# Tuning a minibinder against a Bacteroidota glyoxalase

The target is a glyoxalase from Bacteroidota, possibly one domain of it.

Target sequence: MSNPDPRLQLRPEVVTQPTSQPTEAFMHETLRPILKLQNAHFLLITRHFLAKRKVRLETLSAAQRLQQISHSIARDNRLRGLLFGCVLGQFTETELAFYLDNESEVNRRITHLLVERIQTQMEVLLLPV

Starting minibinder: MSKEEVVEKFKEVMRERLKKLVEKMKKDLKKANEKEAKILRKKFPNAMRTAFEDNMTELSKLVAKYVNKEEMLELYKELAKVLEELIEEVRG

All structures and binding outcomes here are computed predictions, not measurements.

## Trial 1: E36K+T57L

Both changes sit in binder helix 2. E36 hydrogen-bonds to target S61 and rests on A63, while T57 leans on target K36. The variant is predicted to be a far weaker binder than the starting design, which remains the reference, meaning the best design so far.

No reliable bound arrangement emerges, so the new contacts are unknown. The charge reversal, the bulkier leucine or both could be responsible.

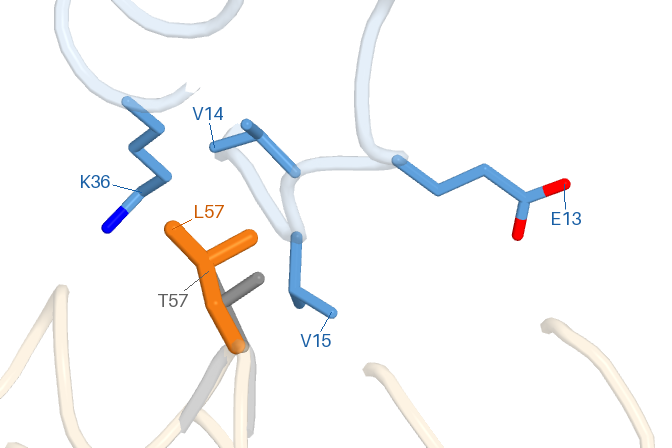
T57L, with the variant laid onto the earlier design's pose, shows the old side chain in gray, the new one in orange and target E13, V14, V15 and K36 in blue. These views use one predicted model apiece and draw its polar contacts as dashes; the text goes by what most predictions agree on, which may be fewer bonds.

## Trial 2: E58D

Binder E58, in helix 2, has no lasting contact with the target. The predicted verdict on E58D is beneficial, and it becomes the reference.

D58 forms a salt bridge with target K36, which already pairs with binder D54. Aspartate keeps the charge on a side chain one carbon shorter, which probably holds it in a better place to meet the lysine.

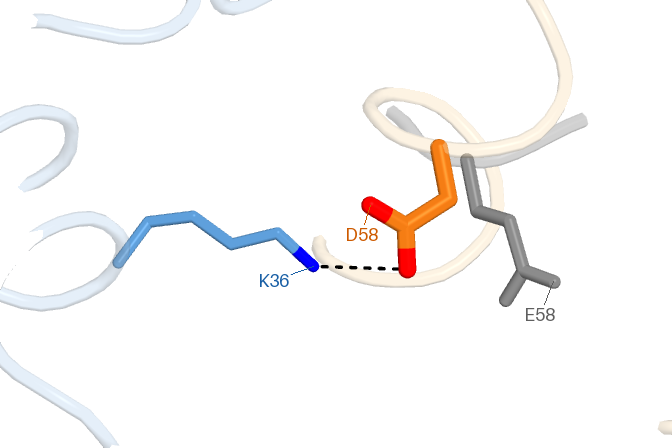
E58D is shown with target K36.

## Trial 3: A47N+K77R

Binder A47 in helix 2 grazes target T120, and K77 in helix 3 grazes target Q17. Set against the reference, the variant's modelled binding is far superior, and both changes carry forward.

N47 packs against target T120 and hydrogen-bonds to Q119, while R77 makes no stable contact. Binder T50 now rests on target E116 and binder T57 on target V14, though binder N46 loses a hydrogen bond to E116. The contacts suggest asparagine fills space that alanine left open, but neither change is tested alone.

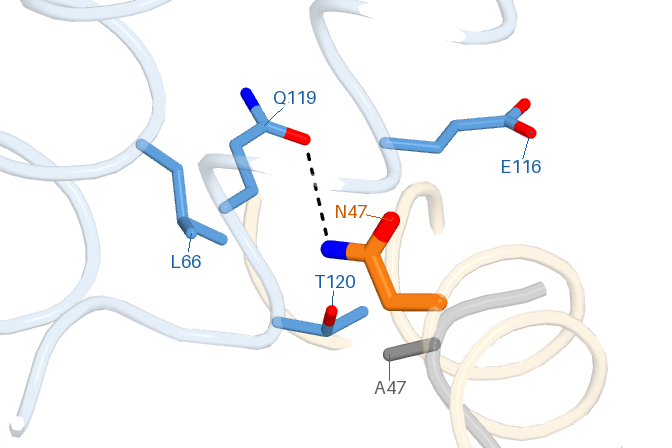
A47N is shown with target L66, E116, Q119 and T120.

## Trial 4: N47K

The binder's new N47 lies against target T120 and bonds to Q119. With N47K, the binder is predicted to engage the target far less readily, so asparagine stays.

K47 only brushes target L66, Q119 and T120. Binder T50 loses its packing and hydrogen bond with target E116, although binder N46 regains its bond there. A long, charged side chain seems to fit poorly where a compact, neutral amide sits well.

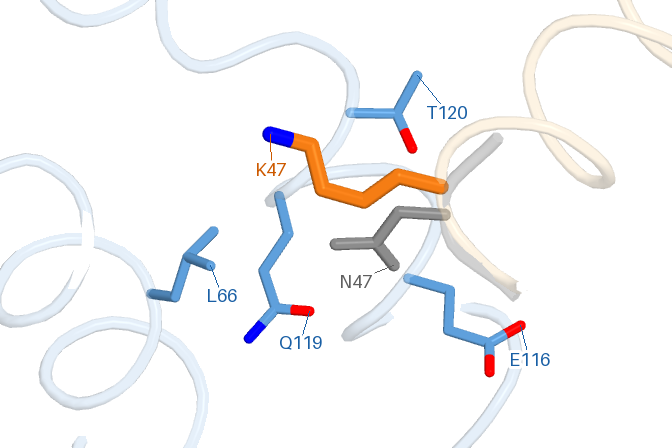
N47K is shown with target L66, E116, Q119 and T120.

## Trial 5: L21R+K43F

Binder L21 in helix 1 has no steady partner, while K43 in helix 2 lies on target L66 and hydrogen-bonds to Q119. L21R+K43F is expected to raise affinity, and it becomes the reference.

R21 reaches the backbone of target T120 with a hydrogen bond. F43 spreads across target L66, S70 and Q119, and neither it nor binder N47 now bonds to Q119. The ring plausibly covers the leucine better than lysine does, but either change could supply the gain.

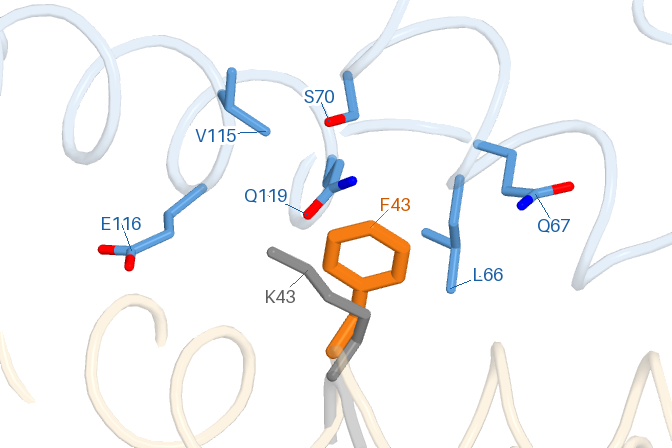
K43F is shown with target L66, Q67, S70, V115, E116 and Q119.

## Trial 6: E12R+K20E

Binder E12 and K20, both in helix 1, make no sustained target contact. The variant is predicted to be comparable to the reference and is not kept.

Neither new residue finds a partner, so these opposite charge reversals probably lie too far from the target to matter.

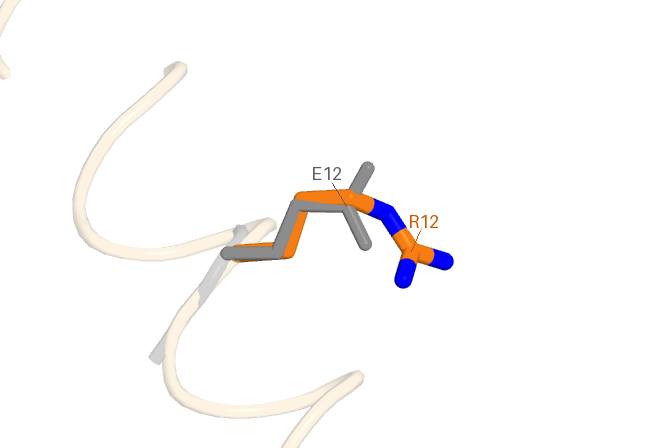
E12R is shown, with no target residue close enough to draw.

## Trial 7: V13L+E36D

Binder V13 in helix 1 is off the interface, while E36 bonds to target S61 and touches A63. The computed effect is inconsequential, and the reference stands.

L13 stays out of contact, and D36 keeps both of the glutamate's interactions. The target's serine apparently accepts a carboxylate at either length.

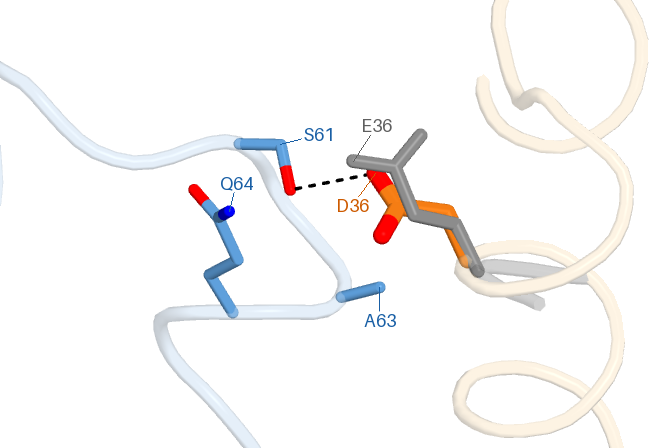
E36D is shown with target S61, A63 and Q64.

## Trial 8: K31E

Binder K31 in helix 1 does not steadily touch the target. In modelled binding, K31E is about level with the reference and is set aside.

E31 has no partner either, which likely explains why the sign of its charge matters little.

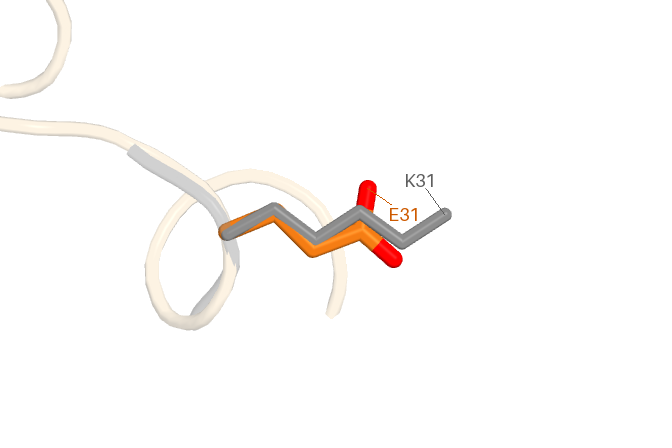
K31E is shown, with no target residue near enough to include.

## Trial 9: L40A+D58Y

In binder helix 2, L40 packs against target A62 and A63, and D58 pairs with target K36. Carrying L40A+D58Y, the binder is predicted to bind far less readily, and both changes are dropped.

A40 only skims target A63 and L66, Y58 has no stable contact, and binder T57 leaves target V14. Nonpolar packing and a salt bridge disappear together, so their shares of the loss cannot be separated.

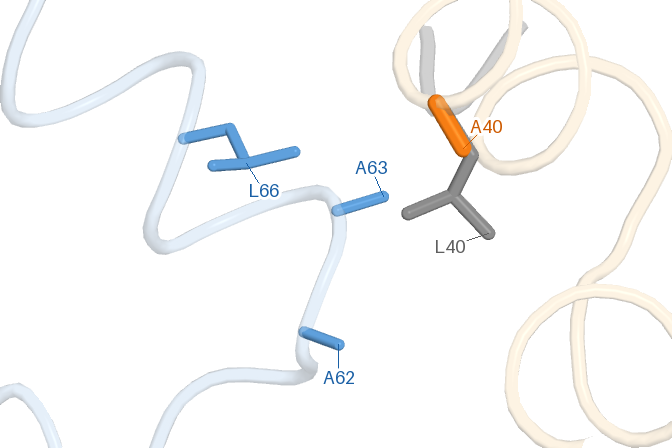
L40A is shown with target A62, A63 and L66.

## Trial 10: I39E+N47D

Binder I39 in helix 2 rests on target A63 and Q67, and N47 on target T120. I39E+N47D is expected to lower affinity sharply, so the reference holds.

E39 packs on and hydrogen-bonds to target Q67 but gives up A63, while D47 bonds to target T120. Binder F43 loses target S70, and binder T50 loses target E116. New hydrogen bonds need not mean a better interface: sheltering two carboxylates from water is probably costly, and D47 may also be repelled by E116.

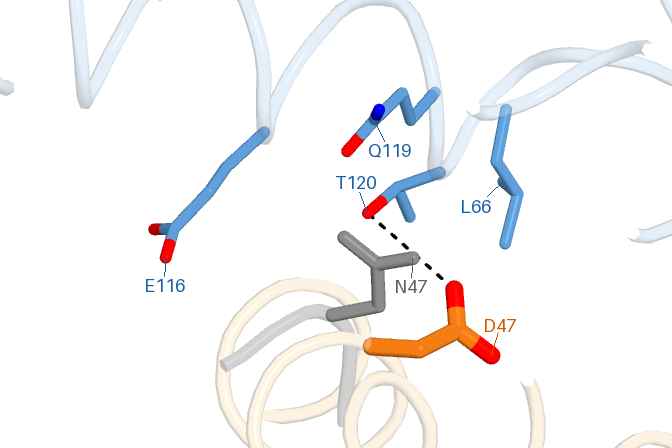
N47D is shown with target L66, E116, Q119 and T120.

## Trial 11: E36D+V90I

Binder E36, which contacts target S61 and A63, is shortened again, this time alongside a change at V90, a helix 3 residue outside the interface. The variant is a comparable binder by prediction and is not adopted.

D36 again preserves both contacts, and I90 makes none, consistent with two conservative changes that leave the interface much as it was.

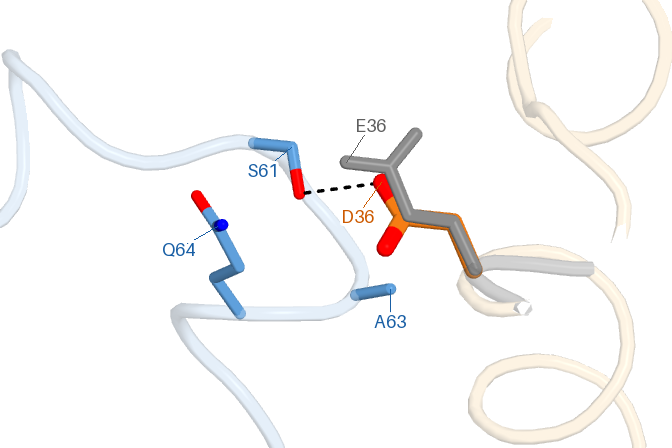
E36D is shown beside target S61, A63 and Q64.

## Trial 12: T50S+E53I

In binder helix 2, T50 hydrogen-bonds to target E116 and packs on E116 and T120, while E53 lies along target R32. The predicted verdict is neutral, leaving the reference in place.

S50 retains only the packing on E116, I53 still touches R32, and binder N47 regains its bond to target Q119. Either the T50 hydrogen bond and the E53 charge are dispensable, or small gains and losses cancel.

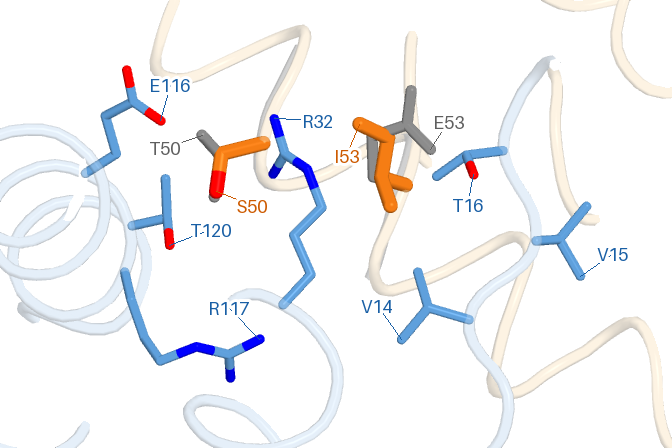
T50S+E53I is shown with nearby target residues, including R32, E116, R117 and T120.

## Trial 13: T57V

Binder T57 packs against target V14 and K36. Next to the reference, T57V shows essentially the same computed binding and is not carried forward.

V57 keeps both contacts, and binder D54 adds packing on target K36. Valine has threonine's branched shape without its hydroxyl, suggesting that shape counts for more than polarity here.

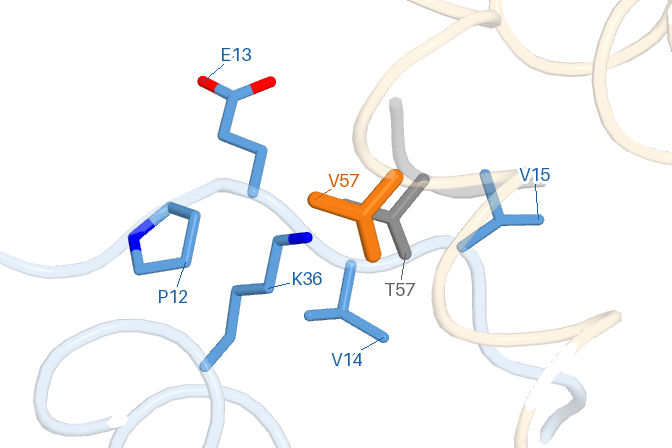
T57V is shown with target P12, E13, V14, V15 and K36.

## Trial 14: F44Y

Binder F44 in helix 2 has no regular contact with the target. With F44Y, the binder is predicted to bind as before, so phenylalanine stays.

Y44 reaches target L66, and binder N47 bonds to target Q119. The extra contacts bring no clear benefit, perhaps because binder F43 already covers L66.

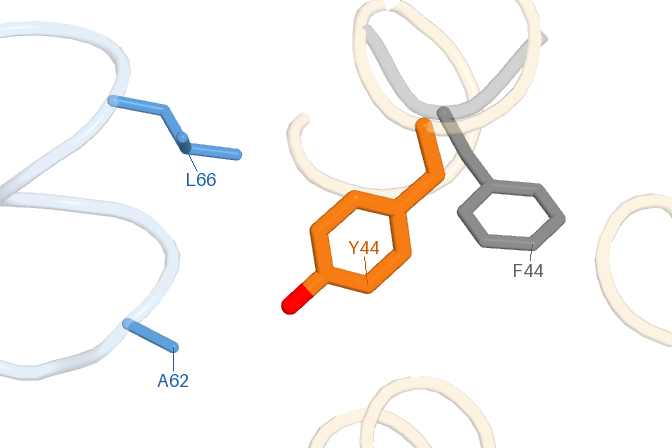
F44Y is shown with target A62 and L66.

## Trial 15: M48L

Binder M48, also in helix 2, lacks a steady target partner. M48L is expected to leave affinity intact and does not replace the reference.

L48 is likewise out of contact. Binder L73 picks up target P18 and binder N47 bonds to target Q119, but these indirect shifts appear too minor to matter.

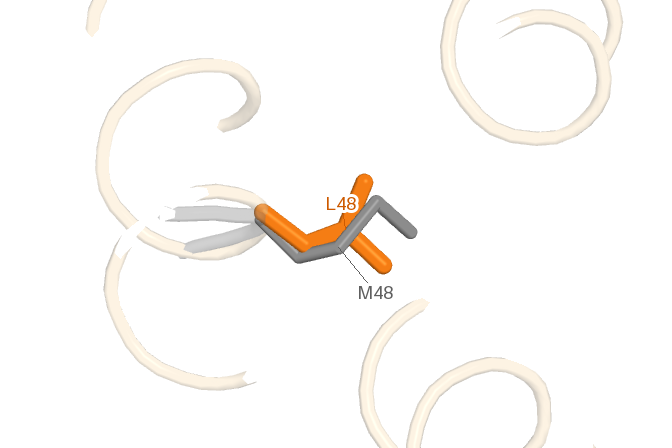
M48L is shown, with no target residue within drawing range.

## Trial 16: I39L+L40W

Binder I39 covers target A63 and Q67, and its neighbor L40 covers target A62 and A63. The variant is predicted to be a much weaker binder and is discarded.

L39 keeps the same partners, W40 trades target A62 for L66, and binder N47 bonds to target Q119. These contacts do not explain so large a drop. Tryptophan may be too bulky against this helix, though the altered branching at position 39 could contribute.

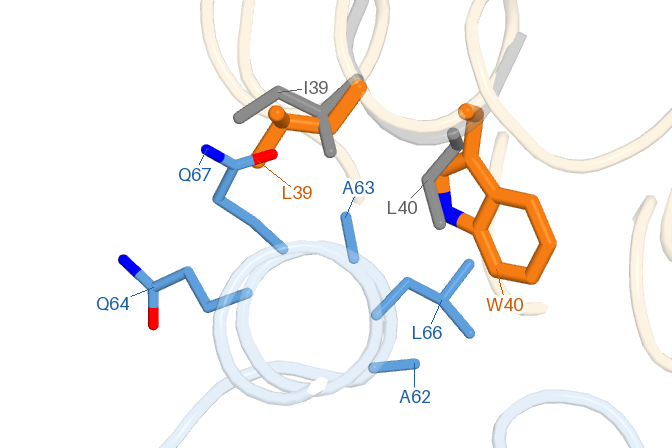
I39L+L40W is shown with target A62, A63, Q64, L66 and Q67.

## Trial 17: I39E+T50R

Binder I39 sits on target A63 and Q67, while T50 touches target T120 and bonds to E116. The computed verdict is detrimental, and the reference is retained.

E39 makes only glancing contact with A63 and Q67. R50 packs on target L113 and E116 and forms a salt bridge with E116, but it also approaches the positive target R32. That repulsion and the lost isoleucine packing may outweigh the new bridge.

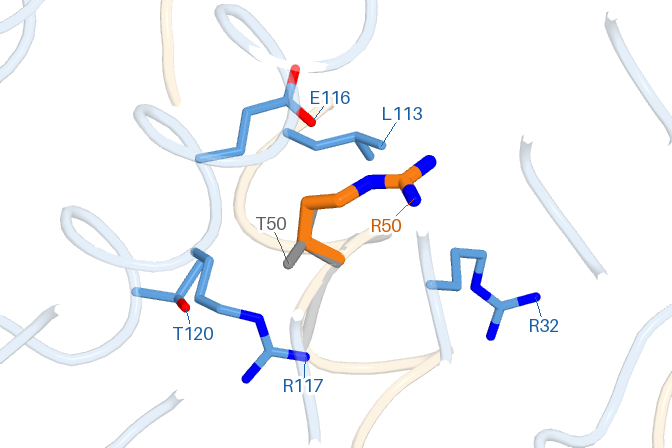
T50R is shown with target R32, L113, E116, R117 and T120.

## Trial 18: R21E+D54Y

Binder R21 bonds to the backbone of target T120, and D54 in helix 2 forms salt bridges with target K36 and R117. Against the reference, the variant's modelled binding is far inferior, and neither change is kept.

E21 loses touch with the target. Y54 packs on target R117 and hydrogen-bonds to Q121, and binder N47 gains packing and a bond with target Q119. These additions probably cannot replace the salt bridges and backbone bond, though which loss matters more is unresolved.

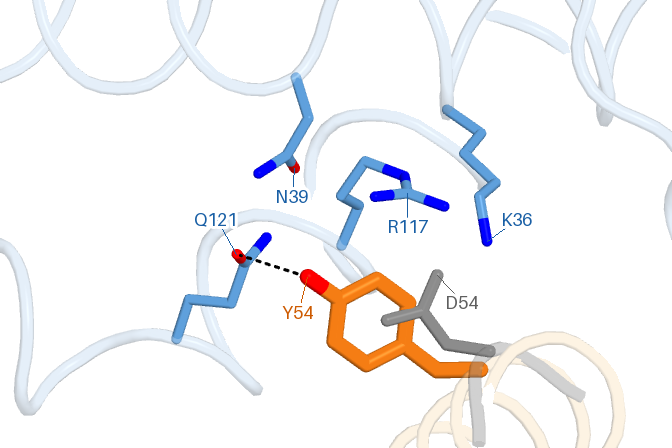
D54Y is shown with target K36, N39, R117 and Q121.

## Trial 19: E36D+Y76R

Binder E36 meets target S61 and A63, while Y76 in helix 3 lies across the target loop at V15, T16 and Q17. With both changed, the binder is predicted to bind about as readily as before, so the reference stays.

D36 keeps its contacts. R76 packs on target T16 and bonds to the backbone of V15. Binder L73 gains V15, while binder T57 loses target V14. The loop seems to accept a backbone hydrogen bond in exchange for some aromatic packing.

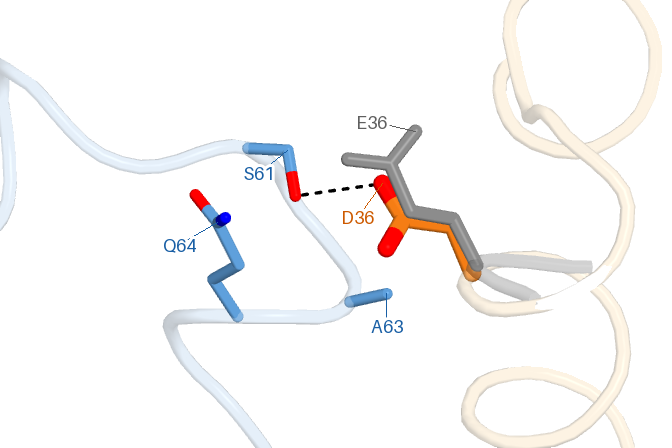
E36D is shown near target S61, A63 and Q64.

## What this target wants from a binder

The best design is the reference from trial 5, carrying L21R+K43F+A47N+E58D+K77R. Its modelled interface is confident, and its predicted binding is far better than that of the starting design.

Final minibinder: MSKEEVVEKFKEVMRERLKKRVEKMKKDLKKANEKEAKILRKFFPNNMRTAFEDNMTDLSKLVAKYVNKEEMLELYRELAKVLEELIEEVRG

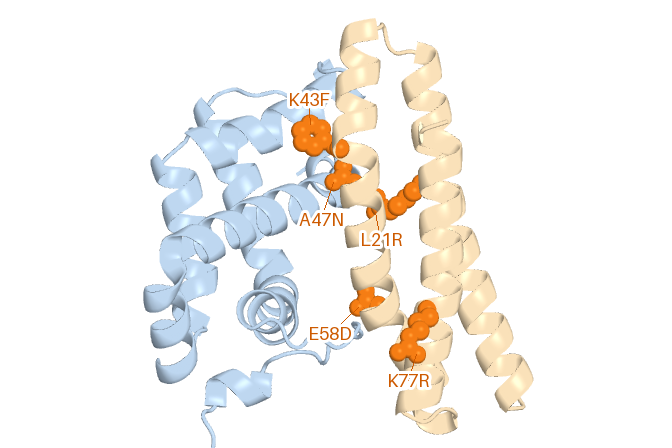
The final complex shows the target in pale blue, the binder in pale orange and the side chains that differ from the start as orange spheres.

Binder helix 2 carries most of the interface. The predictions favor aspartates at binder positions 54 and 58, facing target K36 and, for D54, R117. E58D is the only gain isolated to one change. Against the target helix spanning A62 to S70, they favor nonpolar side chains: I39, L40 and F43. Near target Q119 and T120, they favor a compact, neutral N47 and a long hydrogen-bond donor, R21. Support for I39, L40, F43, R21 and D54 comes from paired changes, and R77 has no evident role.

Other binder positions are more forgiving. Position 36 takes either acid beside target S61, and position 57 takes threonine or valine. Serine at 50 is tolerated together with isoleucine at 53, as is arginine at 76. The changes tried away from the interface make little predicted difference.

The predictions most directly discourage lysine at binder position 47. Judging from paired changes, they also argue against acids at 21, 39 or 47, alanine or tryptophan at 40, tyrosine at 54 or 58, arginine at 50, and E36K+T57L. Overall, they favor close packing and well-placed charges over simply adding contacts.